The starting design is a 64-residue minibinder that rests a helix, the loop after it and several strands against its target, a nuclear transport factor 2 family protein from Actinomycetota.

Target sequence: MSVHDDLLELERAAWKAFSSDGDSAAAFYEQVLARHVLMLLPGGLVIDDRAQIVDSMRGAPWTSFELSNERVLQLTEGSAVGAYQATARRGKSDYTALFNSTYVREGDSWRLAVHQQTPV

Starting design: SPGDRAMRAFLEDGELYAYLERRGKPLLKAKVADPEAAYDLALALGQDDIINVTPEEFKRRIKR

A model of the two together, with the target as the first chain:
Amino acid sequence: MSVHDDLLELERAAWKAFSSDGDSAAAFYEQVLARHVLMLLPGGLVIDDRAQIVDSMRGAPWTSFELSNERVLQLTEGSAVGAYQATARRGKSDYTALFNSTYVREGDSWRLAVHQQTPV
Amino acid sequence: SPGDRAMRAFLEDGELYAYLERRGKPLLKAKVADPEAAYDLALALGQDDIINVTPEEFKRRIKR
């Protein structure tokens, strides 16, 4: 299994959690966050507190989503970036953004160190 | 509970602020460039709407 496939499997699992319920999204992040983490959200919001990051995921779930233009950039043996566009829908709301998920290796696992969303 | 969250926005001294509230208490606060940025932040945080408030109302809420 390649790093490319591993990171994209993680991101697809994240989006399944985001589309289930807020507790599932929070639980997923609780399991995958790296020891040190940054979350960069629209409007210039930066969160670096693990509890706040996990709690921020407890929002209303998406009802549908589509990922496109997936790419992976491996920076070192122990660090890689998954990037893609996501289009997601919830009720009458549509959200499209570019996503950057930077993973670092902690033991045998990839853990999420940076999550960034850029609305388009 | 996810159902007791709200995104609110206000203007103070010409600057736009957005905050995520849970049970009447601010959890996160951000200075945003414009209403579109506030809405994008709301969507990213699982909120479909923004409630505009006055600076006076916001100050009352955060003093608790």

Nothing here is measured in a lab: the structures are predicted, and each outcome reflects how a model rates the interface.

The binder's helix lays L41, A44 and L45 on a nonpolar patch formed by target L41, P42 and L45. Backbone hydrogen bonds tie binder L43 to target R90 and binder G46 to target A60, while binder R5 reaches from a strand to the backbone of target R58. Each mutant is made from, and compared with, the best design so far, called the working design.

What happens with Q47F and D48E in the binder's loop? Q47 only grazes target G59 and R90, while D48 forms a salt bridge with target R90 and a hydrogen bond with S93.

Result: Predicted binding is improved, and both edits are kept. F47 lies against target R58 and G59, and binder R5 gains contacts with target G59 and A60. E48 has no stable partner in this model, and a few strand contacts disappear. The ring plausibly supplies missing packing, though the two edits cannot be separated here.

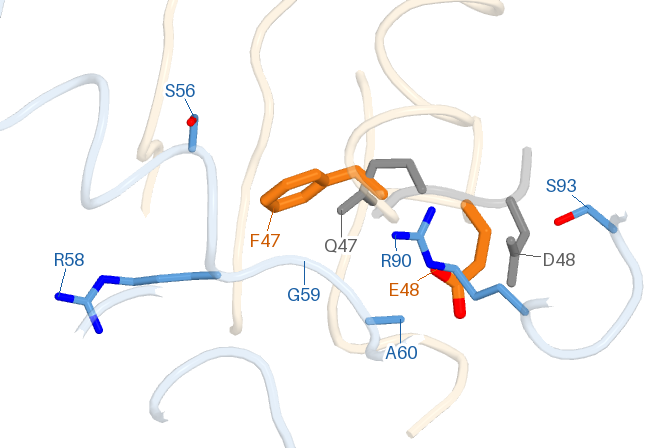
Q47F and D48E, with old side chains gray, new ones orange, and target residues including R58, G59 and R90 blue. Dashes in these pictures mark polar contacts in a single prediction; the text follows the consensus of the predictions, so the two can differ.

What does G46F do to the loop glycine whose backbone pairs with that of target A60?

Result: The mutant scores far below the working design, and the model cannot place it with confidence. There may be no room for a ring, or the loop may need a backbone shape that glycine adopts most easily.

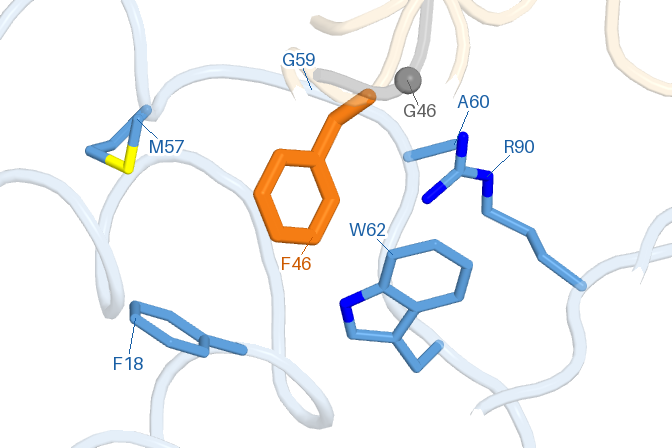
G46F beside target G59, A60 and W62.

How about the smaller G46A, together with L43I in the helix? Both old residues make backbone hydrogen bonds, G46 to target A60 and L43 to target R90.

Result: Predicted binding is sharply reduced, and no reliable bound arrangement emerges. Even a methyl group may be too much at position 46, but this pair alone cannot assign the blame.

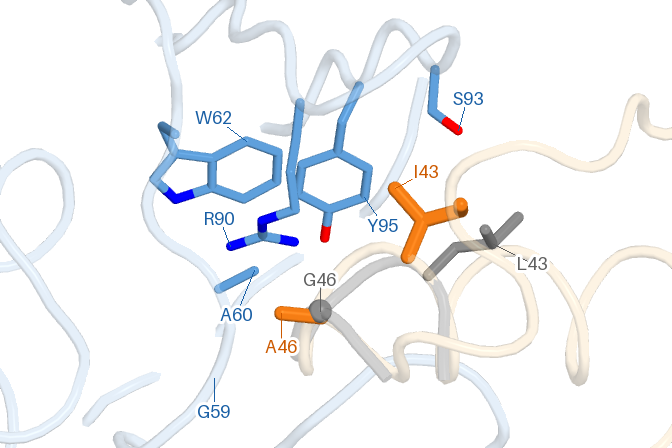
L43I and G46A near target A60, R90 and Y95.

What comes of A30F, which enlarges a strand residue that touches target L45?

Result: This mutant scores above the working design, so F30 stays. It meets the same target leucine, while binder L28 loses its contact with target I47. The ring probably buries more nonpolar surface than alanine can.

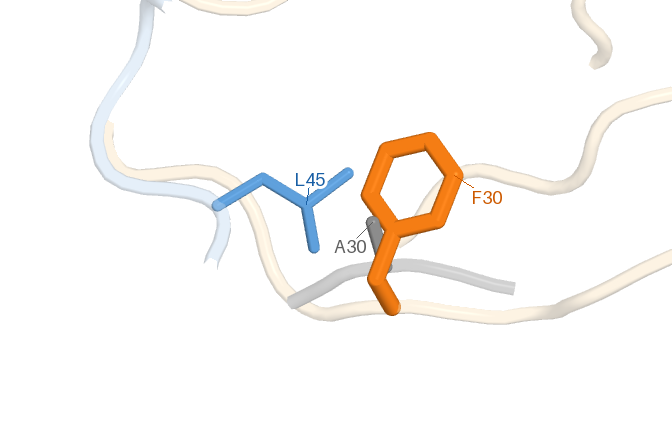
A30F next to target L45.

With F30 in place, how does G46F fare? The glycine still bonds to the backbone of target A60.

Result: Predicted binding is again greatly reduced, with no trustworthy placement. The strand edit apparently does nothing to relax the loop's requirements.

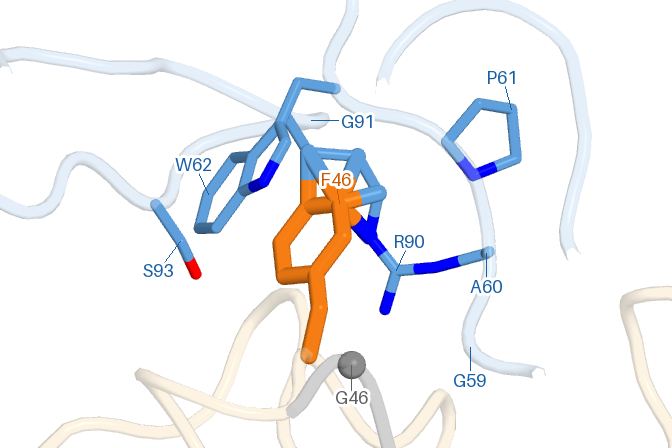
G46F among target A60, P61, W62 and R90.

What if D40Y in the helix is paired with F47N in the loop? D40 now only brushes target P42, and F47 rests on target R58 and G59.

Result: The pair scores far below the working design. The binder shifts, with Y40 contacting target P42, Y95 and P119, N47 finding no lasting partner, and binder R5 letting go of target G59 and A60. The new packing seems not to make up for what is lost around the loop.

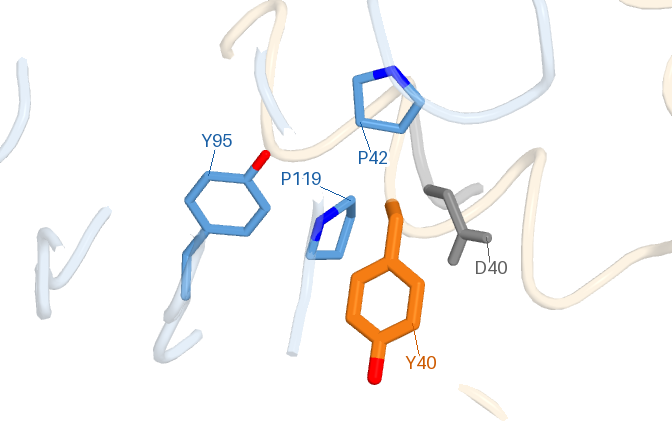
D40Y with target P42, Y95 and P119.

What is the effect of A44G, which removes a helix methyl group that sits against target P42 and Y95?

Result: A large drop in predicted binding follows, and the binder's position becomes uncertain. Glycine likely costs both packing and helix stability.

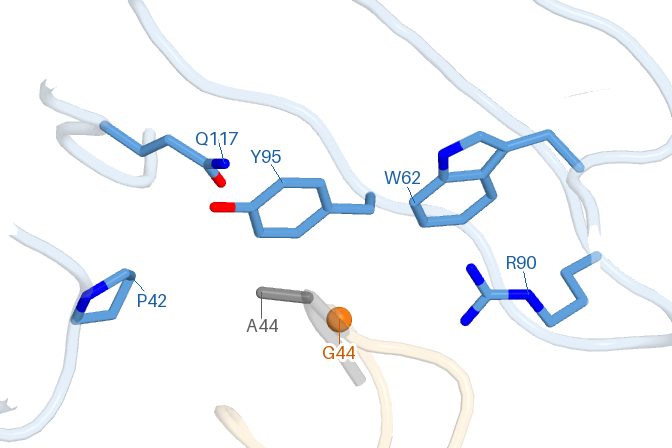
A44G near target P42, W62 and Y95.

How does F47L behave, putting leucine where the ring meets target R58 and G59?

Result: It scores far below the working design. L47 makes no consistent contact, the binder moves, and its R5 trades hydrogen bonds to the backbone of target R58 and G59 for one to S56. Being hydrophobic seems insufficient here, so the flat ring may matter.

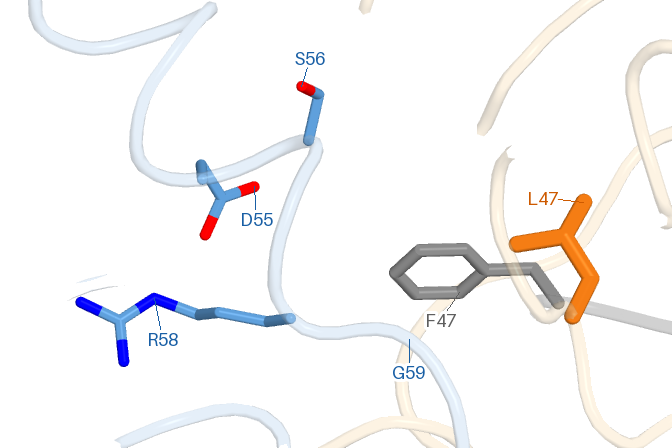
F47L alongside target S56, R58 and G59.

And F47G with E48D? F47 covers target R58 and G59, and in the current model E48 has a salt bridge to target R90 and a hydrogen bond to S93.

Result: Predicted binding is strongly reduced, leaving no dependable complex to inspect. Losing the ring is a plausible cause, given F47L, though the shorter acid may contribute.

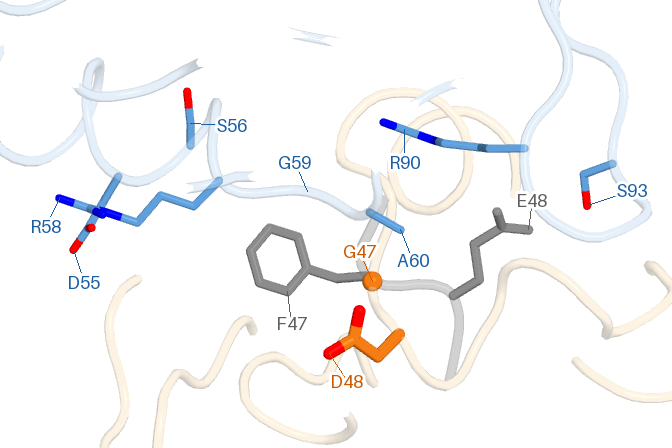
F47G and E48D with target R58, G59, R90 and S93.

What does F47N do alone, placing a small amide where phenylalanine touches target R58 and G59?

Result: The mutant scores far below the working design. N47 holds no steady contact, the binder settles differently, and its R5 loses both hydrogen bonds to target R58 and G59. This edit could account for the earlier drop with D40Y, whose own effect remains unknown.

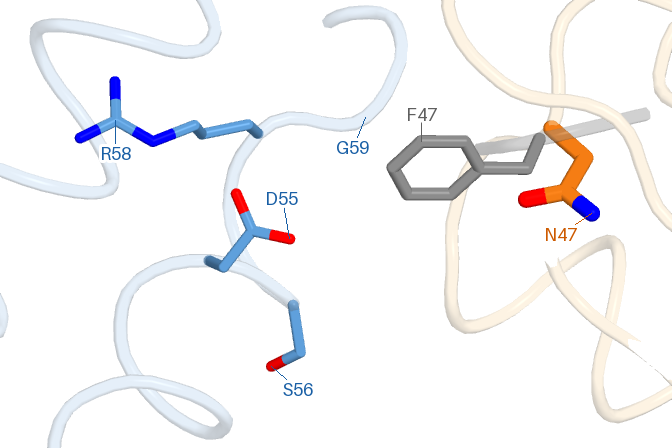
F47N near target D55, R58 and G59.

What about E48Q, which keeps the length but removes the charge of the loop residue paired with target R90 and S93?

Result: Predicted binding is reduced. Q48 loses the salt bridge and only skims target S93, suggesting that negative charge is useful beside the arginine.

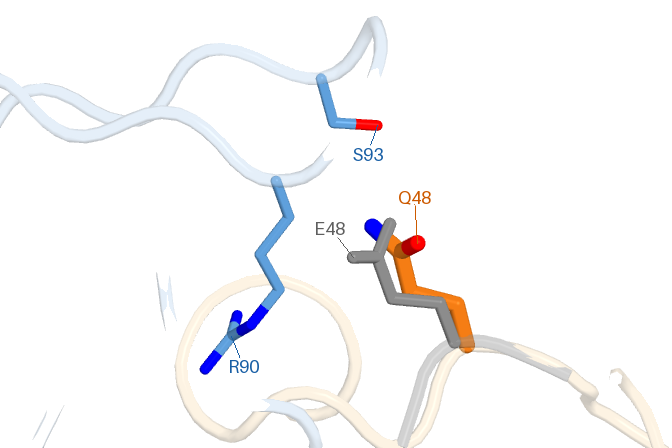
E48Q beside target R90 and S93.

How do R22H in a strand and A44M in the helix work out? R22 currently forms a salt bridge with target D23, and A44 nestles against target P42 and Y95.

Result: Together they score far below the working design. H22 scarcely reaches the target, although binder R23 takes over the salt bridge. M44 keeps alanine's partners and adds target L41, which the binder's own L41 stops touching. Methionine may crowd the patch, but either edit could be responsible.

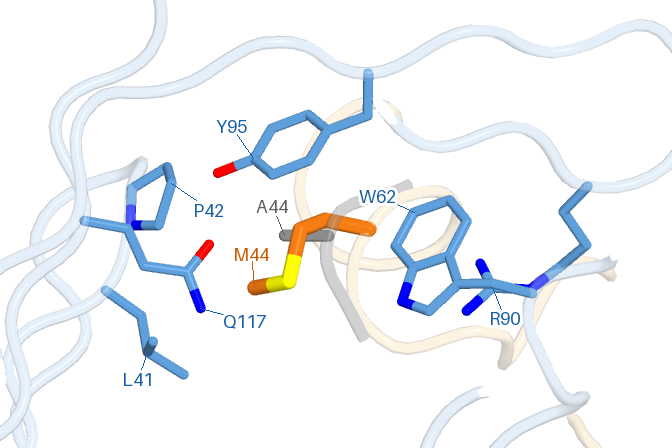
A44M among target L41, P42 and Y95.

What follows from L43I with V53I? L43 leans on target Y95 and bonds through its backbone to target R90, while V53, in a loop, has no regular target contact.

Result: Predicted binding is improved, and both edits join the working design. I43 keeps the same partners and I53 gains none, so the contacts do not explain the gain. The outcome does point to G46A as the likelier problem in the earlier pairing with L43I.

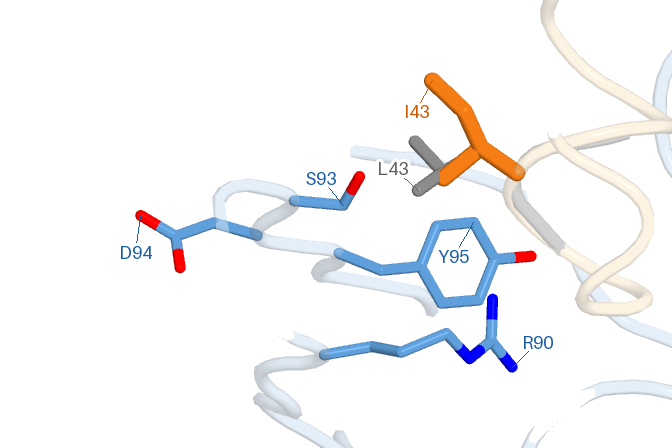
L43I with target R90, S93 and Y95.

Do L20F in a strand and D40E in the helix change anything? The old residues make only glancing contacts, L20 with target S56 and D40 with target P42.

Result: The mutant scores below the working design. F20 has no persistent contact, and E40 just brushes target P42 and G43, leaving the reason unclear.

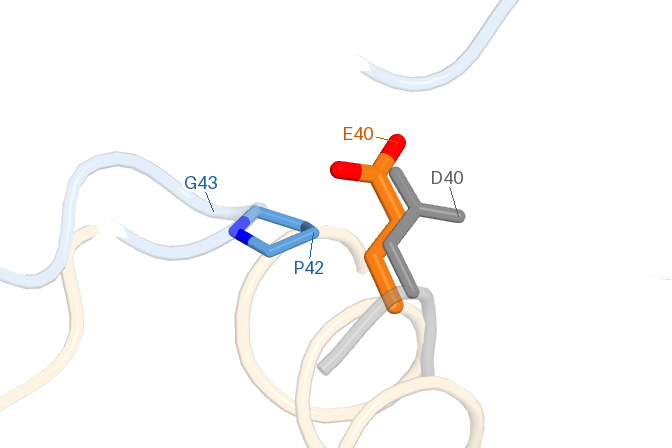
D40E beside target P42 and G43.

What if D40E comes with G3D instead? Binder G3 is a loop residue with no steady partner, and D40 lightly touches target P42.

Result: Predicted binding is reduced, even though E40 now rests on target P42, and D3 engages nothing. D40E is a suspect because both pairs share it, but it has not been tested alone.

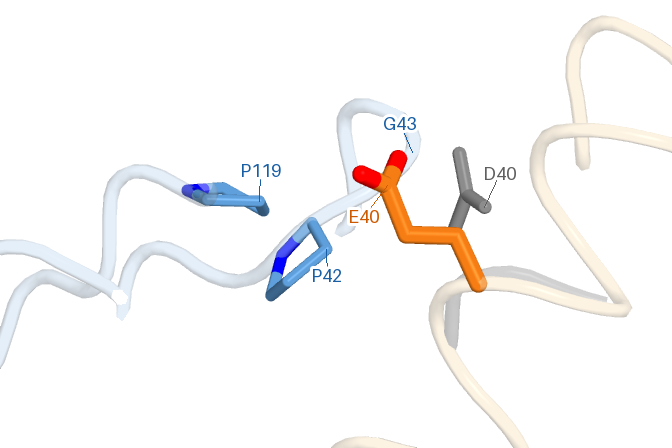
D40E near target P42, G43 and P119.

How does R8V combine with G46F? Strand residue R8 has no stable target contact, while G46 keeps its backbone bond to target A60.

Result: This mutant scores far below the working design and cannot be placed reliably. G46F behaves the same way alone, so little can be learned about R8V.

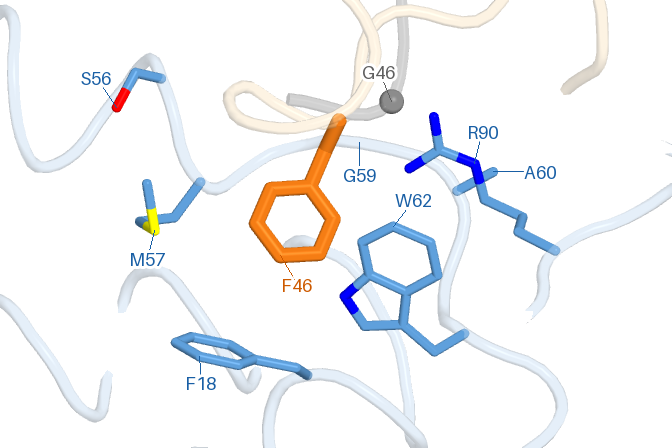
G46F with target F18, G59, A60 and W62.

The best design overall carries A30F, L43I, Q47F, D48E and V53I. It scores far above the start, and its interface is predicted with confidence.

Final design: SPGDRAMRAFLEDGELYAYLERRGKPLLKFKVADPEAAYDLAIALGFEDIINITPEEFKRRIKR

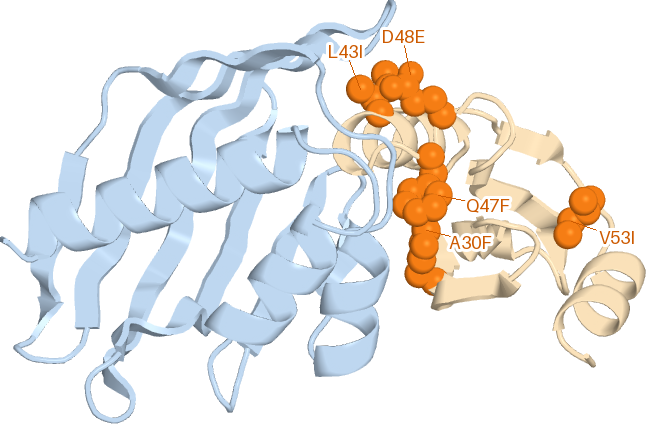
The final complex, with the target pale blue, the binder pale orange and side chains that differ from the start as orange spheres.

Against this target, the predictions favor a binder loop with glycine at 46 for the backbone pairing with target A60, phenylalanine at 47 against target R58 and G59, and an acid at 48 beside target R90 and S93. Binder R5 supports this arrangement by hydrogen bonding to the target backbone. On the helix, they favor leucines at 41 and 45 and alanine at 44 over the nonpolar patch, with isoleucine at 43 (adopted together with I53) against target Y95. A large nonpolar ring at binder position 30 suits target L45.

The edits to avoid, as modelled, are adding a side chain at 46, giving up the ring at 47, neutralizing 48 and trimming 44 to glycine. Larger residues at 40 and 44 also deserve caution, though that evidence comes only from paired edits.